The target was large ribosomal subunit protein eL20, from unclassified Euryarchaeota.

Target sequence: MKAYRLEGRFRMGRDWQAFSKELAATDEPSAREKLLSVIGSQHGVARKYIEIAKAVEVPSAEVRDHAVKYAVEAKR

Starting nanobody binder: EVQLVESGGGLVQPGGSLTLSCAASGSISGINYMAWYRQAPGKKRELVAGIFRSGFKVYMDSVKGRFTISRDNAKNSVYLQMNSLRAEDTAVYYCAATDSYTFYTEEDMDYWGQGTLVTVSS

A model of the two together, with the target as the first chain:
């Protein structure tokens, strides 16, 4: 499990909503997929209206989301 | 503590231009997201434009192509260049910022300025 920080925007009606989210995932493609699913389930936004501009791995010490930090520090 | 101070508001004719500035002061290591919101009389406050520390920008559709957001990370300042102004752009413009990693709704902004009035009138 690694921590990722993803930033971008998604469309809500005629407006765009900016975001920067921390997520736990095994790799960057999985982090991107997880983000798309979270936005889709929470906001009802189709994936074509979601733009991920940046995705980077974040060291566990720099993670600010407690649930993400717990997930990446949890192990065997 | 972070304080945001807006400047550059005023009265302009339709088709005119203004540049808004917002300077962040205080002891901060970095602001991830800065944005301009506006509130017209009797309306909800709405996002106008936002900019990430990375330089990635977001605009509301009605201002895209007319407004340009920019920032100076070294000064923790954000600017809004407003061109081709219209009467519907009349509002109080607010600078907002956060160093959180979240969905950037109005409620998630940690710091707000007091606002600067922009009036577009013949």
């Amino acid at each position: 499990m690694k921590a990722y920080r993803l930033e971008g925007r998604f469309r809500m009606g005629r407006d765009w909503q900016a975001f920067s989210k921390e997520l736990a995932a095994t790799d960057e493609p999985s982090a991107r997929e997880k983000l798309l699913s979270v936005i889709g389930s929470q906001h009802g936004v189709a994936r074509k209206y979601i733009e991920i501009a940046k995705a980077v791995e974040v060291p566990s010490a720099e993670v600010r989301d407690h649930a993400v930090k717990y997930a990446v520090e949890a192990k065997r | 503590e972070v304080q945001l101070v807006e400047s550059g508001g005023g009265l302009v004719q339709p088709g005119g231009s203004l540049t808004l500035s917002c300077a962040a002061s205080g002891s901060i290591s970095g602001i991830n997201y800065m944005a301009w919101y506006r509130q017209a009389p009797g309306k909800k406050r709405e996002l106008v434009a936002g900019i990430f520390r990375s330089g990635f920008k977001v605009y509301m559709d009605s201002v895209k192509g007319r407004f340009t957001i920019s920032r100076d990370n070294a000064k923790n300042s954000v600017y809004l260049q407003m061109n081709s102004l219209r009467a519907e752009d009349t509002a109080v413009y607010y600078c907002a910022a956060t160093d959180s990693y979240t969905f950037y709704t109005e409620e998630d902004m940690d710091y707000w300025g007091q606002g600067t009035l922009v009036t577009v009138s013949s």

Every structure described here, and every gain or loss in binding, was computed rather than measured.

Given F52→L and V58→L, both in its CDR2 loop, the binder was predicted to bind more readily than the starting design. F52 had rested against target E7, A18 and F19, whereas the smaller leucine touched only E7. Position 58 moved from target R9 to W16 and Q17, and binder D61 lost its salt bridge to target R11 and hydrogen bond to W16. Leucine's longer reach at 58 may have suited the nonpolar tryptophan ring, although neither substitution was tested alone. Both were kept, and this candidate became the current lead.

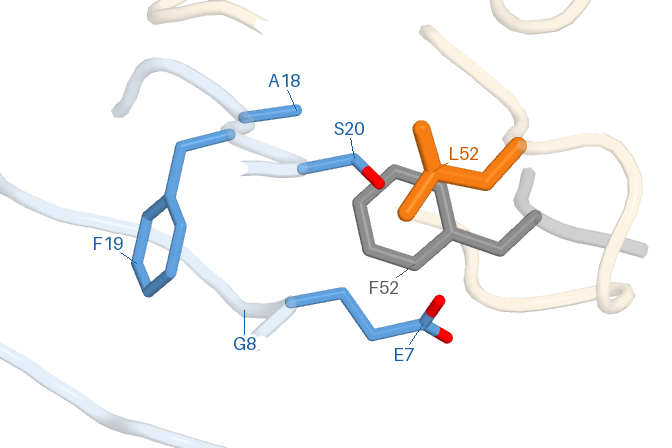
F52→L near target E7, A18 and F19, with the old side chain gray, the new one orange and target residues blue. Throughout, dashed lines are the polar contacts of just the one model drawn; some don't hold up in repeat predictions, and the text doesn't count them.

After L58→Y, T102→L and Y104→V, predicted binding fell far below that of the current lead. In the lead, CDR3 residues T102 and Y104 formed backbone hydrogen bonds with target strand residues S20 and A18, and the tyrosine covered A18, F19 and S20. The candidate could not be placed reliably, so its contacts were unknown, but valine would plausibly have covered less of that strand.

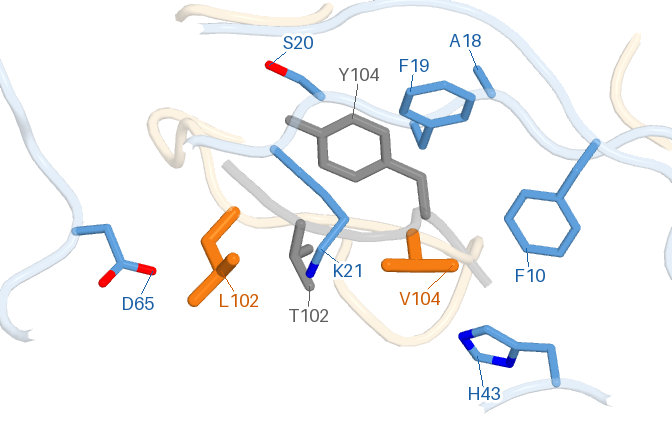
Y104→V and T102→L beside target A18, F19, S20 and K21.

Carrying L52→R and Y101→Q, the modelled complex appeared far less stable than the current lead. Binder L52 had touched target E7, while Y101 had lain against target R5, S20, E22 and R64. Arginine might in principle have paired with E7, but no dependable arrangement emerged to show it. Losing the broad ring at 101 was one possible cost.

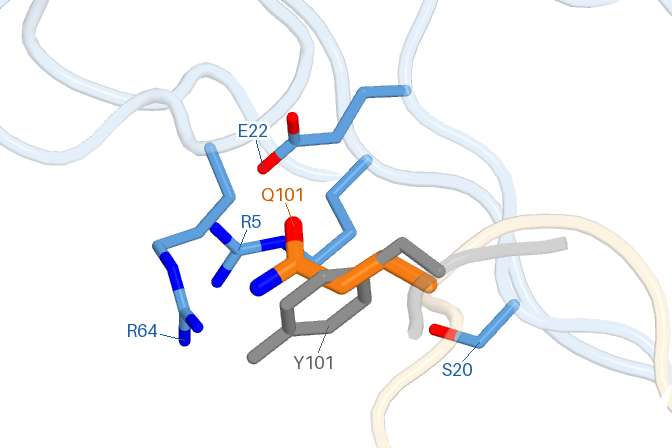
Y101→Q, laid onto the earlier design's pose, among target R5, S20, E22 and R64.

With F56→L and F103→H, the binder was expected to bind much less readily than the current lead. Binder F56 had covered target G8, R9 and A53, and F103 had nestled among target F10, F19, K21, V38 and I39. That largely hydrophobic patch probably suited phenylalanine better than polar histidine, though the candidate's placement was uncertain and the smaller side chain at 56 could also have mattered.

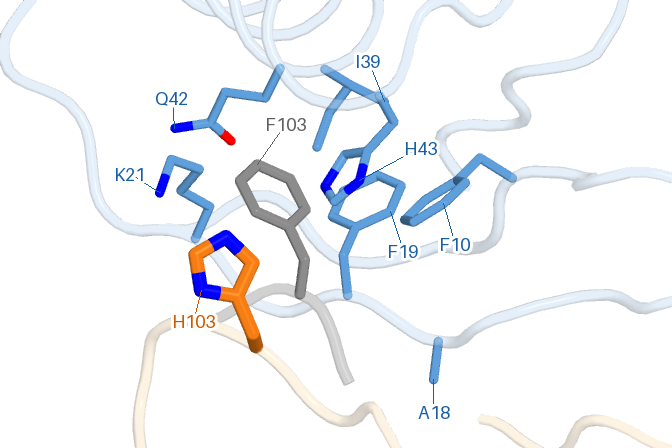
F103→H near target F10, F19, K21 and I39.

Computed binding after L52→S, T102→W and E107→S was sharply reduced relative to the current lead. Binder S52 hydrogen-bonded to target E7, and W102 kept the backbone bond to target S20 while reaching K21 and Q42. Position 107 made no lasting contact in either form. Elsewhere, binder Y101 slipped off target R5 and S20, and binder F56 left target R9. Target R64 gained a hydrogen bond from binder N32 but also met the like-charged binder R53. These disturbances may have outweighed the added contacts.

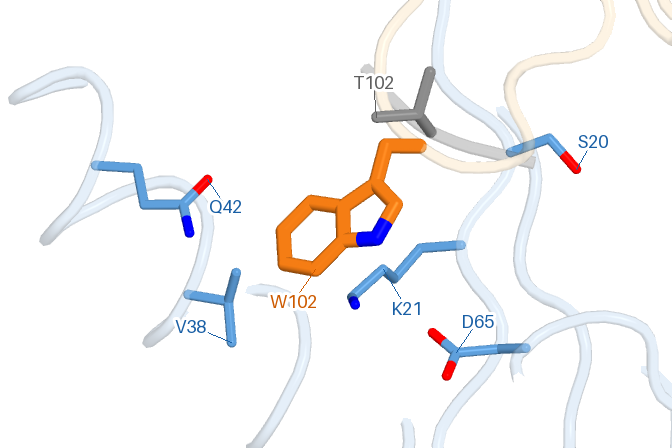
T102→W beside target S20, K21 and Q42.

The complex bearing L52→Y and Y104→Q was predicted to be much less stable than the current lead. A bulky ring replaced the leucine beside target E7, and a flexible polar side chain replaced the ring over target A18, F19 and S20. Crowding at one site or poorer coverage at the other was plausible, but there was no trustworthy structure to distinguish them.

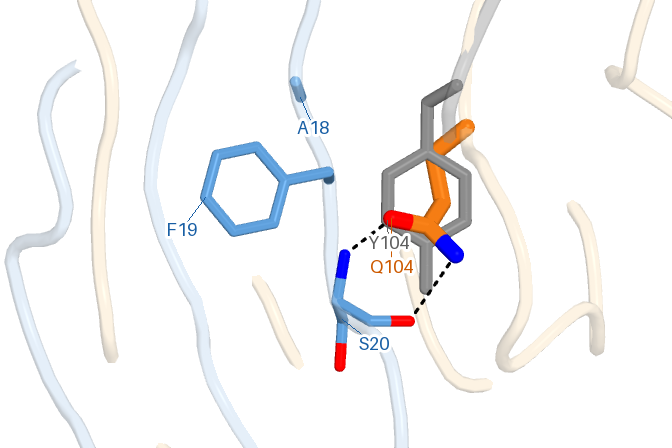
Y104→Q beside target A18, F19 and S20.

Given F56→D, L58→F and Y104→I, the binder was predicted to bind far less readily than the current lead, and its position on the target was unresolved. Aspartate put a charge where a ring had met target G8, R9 and A53, and phenylalanine added bulk near target W16 and Q17. Isoleucine kept position 104 hydrophobic but lacked a flat face, which the target strand may have favored.

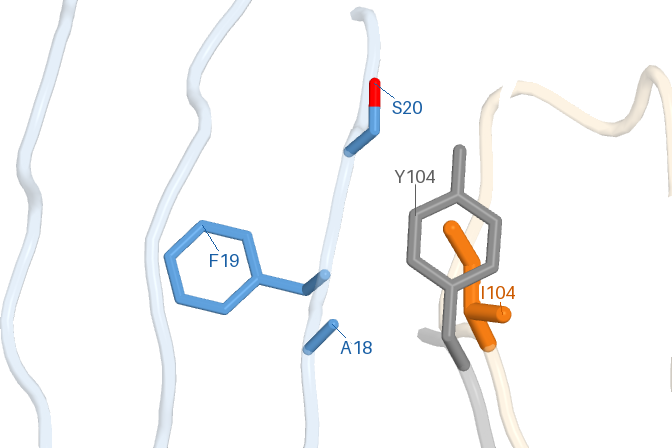
Y104→I next to target A18, F19 and S20.

After Y101→H, T102→A and F103→D, predicted binding was weaker than that of the current lead. Binder H101 still touched target R5 and R64 and hydrogen-bonded to S20, but no longer reached E22. Binder A102 retained the backbone bond to target S20, which requires no particular side-chain group. Binder D103 formed a salt bridge with target K21 and a hydrogen bond with H43, staying against F10 but giving up F19, V38 and I39. The polar bonds may not have repaid the lost hydrophobic burial.

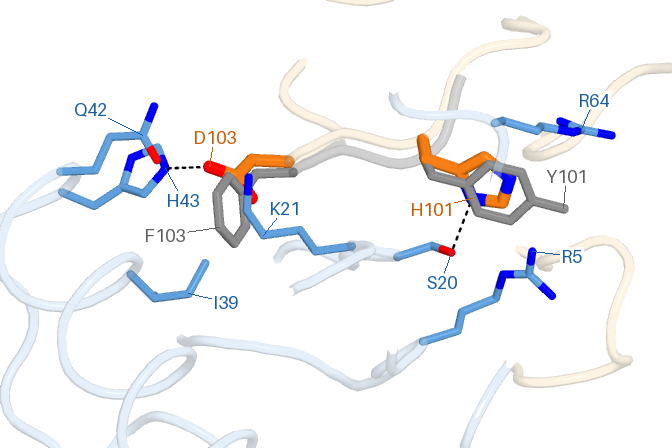
F103→D and Y101→H among target R5, S20, K21, H43 and R64.

Carrying N32→T and T98→S, the modelled complex appeared more stable than the current lead. Binder position 32, in CDR1, went from grazing target S20 to grazing R64, and position 98 had no persistent contact before or after. Binder G30 gained a backbone hydrogen bond to target R64, but binder R53 drew near that same positive charge, and binder F56 left target R9. These mixed changes did not clearly explain the gain. Both substitutions were carried forward in the new current lead.

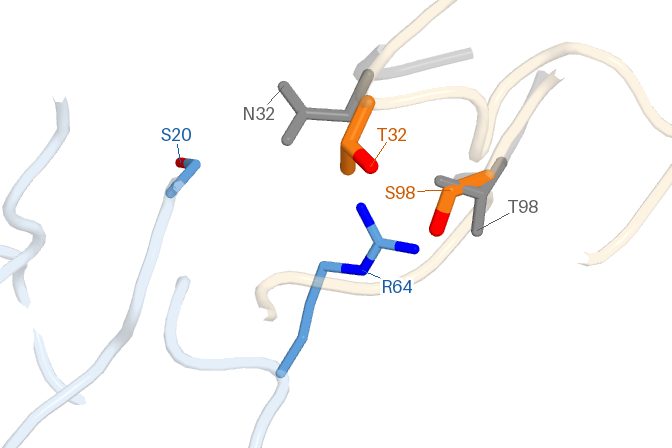
N32→T and T98→S with target S20 and R64.

With G30→A, L52→F and R53→Y, the binder was expected to bind much less readily than the current lead. Binder A30 kept the backbone bond to target R64, and Y53 removed the neighboring like charge without forming a steady contact. The restored F52 spread across target E7, A18, F19 and S20, yet binder L58 lost contacts it had in the lead with target R9 and W16. The larger ring may have changed how CDR2 sat.

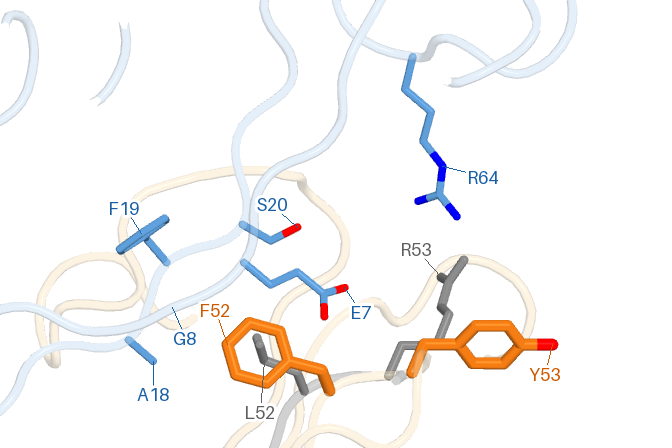
L52→F and R53→Y near target E7, A18, F19, S20 and R64.

Computed binding after T32→Y and L52→F dropped far below that of the current lead. Binder Y32 lay against target R64 and hydrogen-bonded to it, while F52 touched target E7, A18 and F19. Binder D61 and Y101 gained polar bonds to target R11 and R5, respectively. However, binder G30 lost its bond to target R64, and binder F103 drew away from target V38. The contacts gave no clear reason for so large a drop, though phenylalanine at 52 had again accompanied the poorer design.

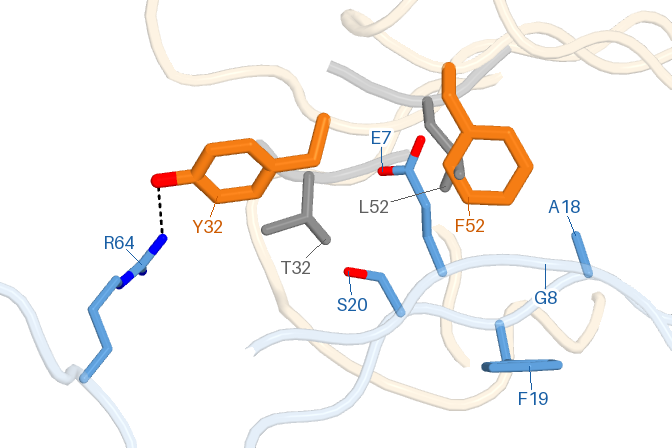
L52→F and T32→Y near target E7, A18, F19 and R64.

The complex bearing S29→F, Y104→F and D108→N was predicted to be more stable than the current lead. Binder S29 had made no steady contact, but F29 settled against target R64, whose flat, charged end can pair well with an aromatic ring. Binder F104 preserved the backbone bond and the coverage of target A18, F19 and S20, suggesting that the tyrosine hydroxyl was dispensable. Position 108 still had no regular partner.

Binder F56 regained target R9 as binder L58 left it, and binder Y101 hydrogen-bonded to target R5. Target R64 lost its bond to binder G30 but was also relieved of the nearby charge of binder R53. No single substitution could be credited, and all three passed into the new current lead.

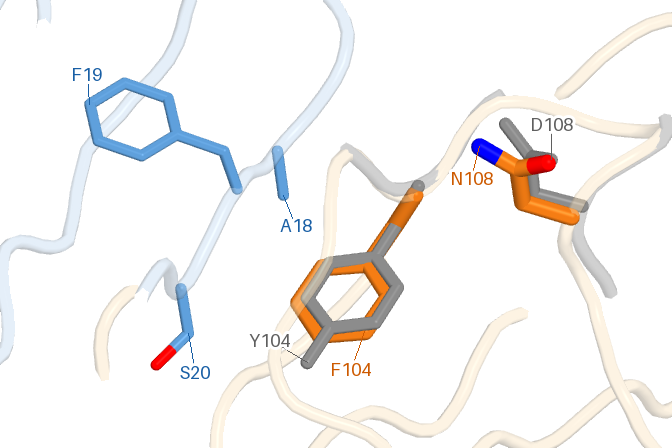
Y104→F and D108→N with target A18, F19 and S20.

Given L52→I and F104→H, the binder was predicted to bind less readily than the current lead. Binder I52 touched target S20 as well as E7. Binder H104 kept the backbone bond and its contact with target A18 and F19, but hydrogen-bonded to S20 instead of lying against it. At target R64, the binder's F29 contact gave way to the G30 bond. A smaller, more polar ring may have covered the strand less well.

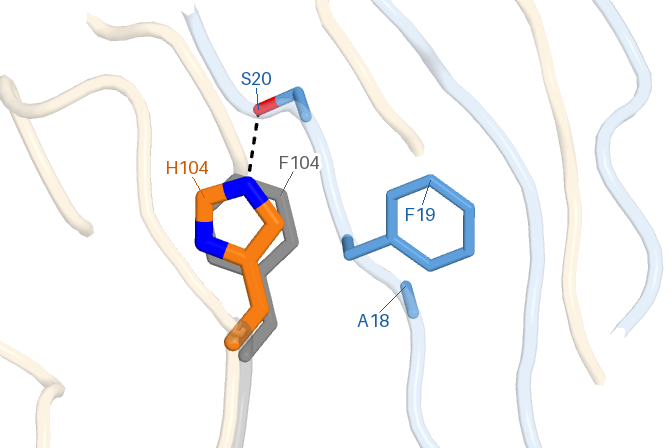
F104→H beside target A18, F19 and S20.

After L58→M, Y101→K and F103→E, predicted binding was greatly reduced from that of the current lead. Binder M58 added target R9 and A18 to its contacts, but K101 kept none of the tyrosine's, perhaps repelled by target R5 and R64. Binder E103, like the earlier aspartate, bonded to target K21 and H43 while abandoning F19, V38 and I39. Binder F29 and D99 also let go of target R64. Once more, a salt bridge seemed a poor exchange for aromatic packing.

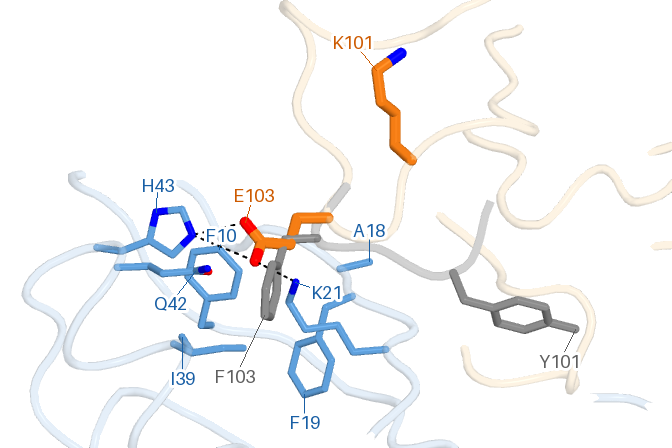
F103→E and Y101→K near target F10, F19, K21, I39 and H43.

Carrying S54→N, Y101→L and T102→Q, the modelled complex appeared far less stable than the current lead. Binder N54 and Q102 preserved the hydrogen bonds to target E7 and S20, respectively. Binder L101 still touched target S20, E22 and R64 but lost R5 entirely, and binder F29 came off target R64. Leucine lacks tyrosine's reach and hydroxyl, which may have accounted for part of the loss.

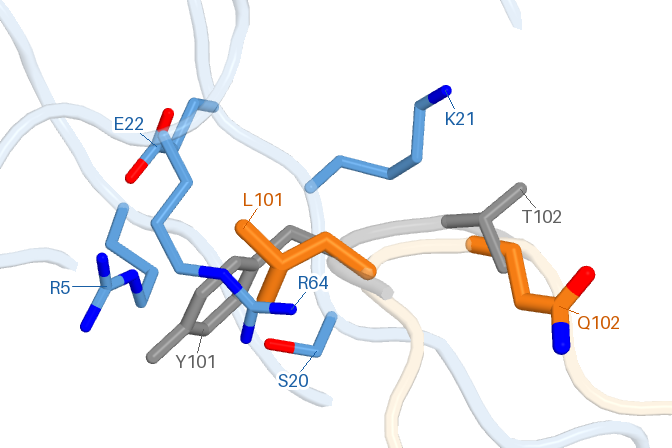
Y101→L and T102→Q among target R5, S20, E22 and R64.

With Y101→F, F103→G and F104→D, the binder was expected to bind much less readily than the current lead. The substitutions removed the hydroxyl near target R5, the side chain filling the hydrophobic patch, and the ring over target A18, F19 and S20. No reliable complex emerged, but losing so much nonpolar surface was a likely cause.

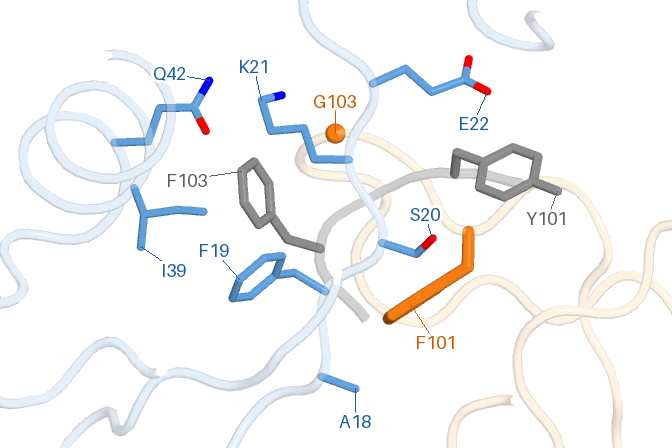
Y101→F and F103→G near target F19, S20, K21, E22 and I39.

The best design overall combined S29→F, N32→T, F52→L, V58→L, T98→S, Y104→F and D108→N. It was predicted to bind far better than the starting design, with a confidently modelled interface.

Final sequence: EVQLVESGGGLVQPGGSLTLSCAASGSIFGITYMAWYRQAPGKKRELVAGILRSGFKLYMDSVKGRFTISRDNAKNSVYLQMNSLRAEDTAVYYCAASDSYTFFTEENMDYWGQGTLVTVSS

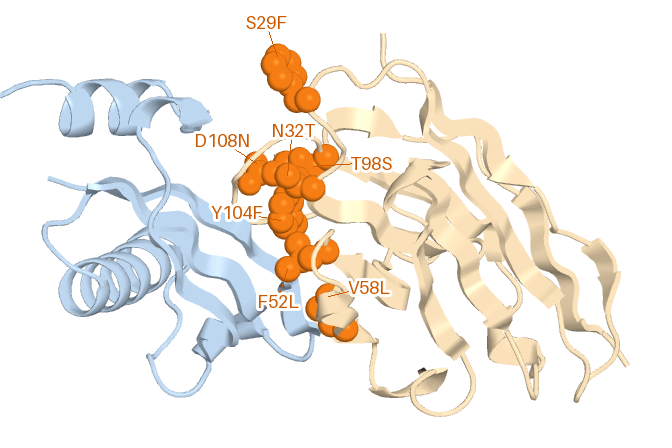
The whole final complex, with the target pale blue, the binder pale orange and side chains that differ from the start as orange spheres.

The predictions favored a binder whose CDR3 paired with the target strand at S20 and A18 through the backbones of positions 102 and 104, supported by aromatic side chains. These were tyrosine at 101 to span target R5, S20, E22 and R64, phenylalanine at 103 for the patch around target F10, F19, V38 and I39, and phenylalanine or tyrosine at 104 to cover the strand. In CDR2, they favored leucines at 52 and 58, a hydrogen-bonding serine at 54 facing target E7, and phenylalanine at 56. In CDR1, the favored design set a ring at 29 against target R64.

Because substitutions always came in groups, each preference remained an inference. The predictions argued against aromatic bulk at binder position 52 and, above all, against trading the CDR3 rings for smaller, more polar or charged side chains, even when those offered new hydrogen bonds or salt bridges.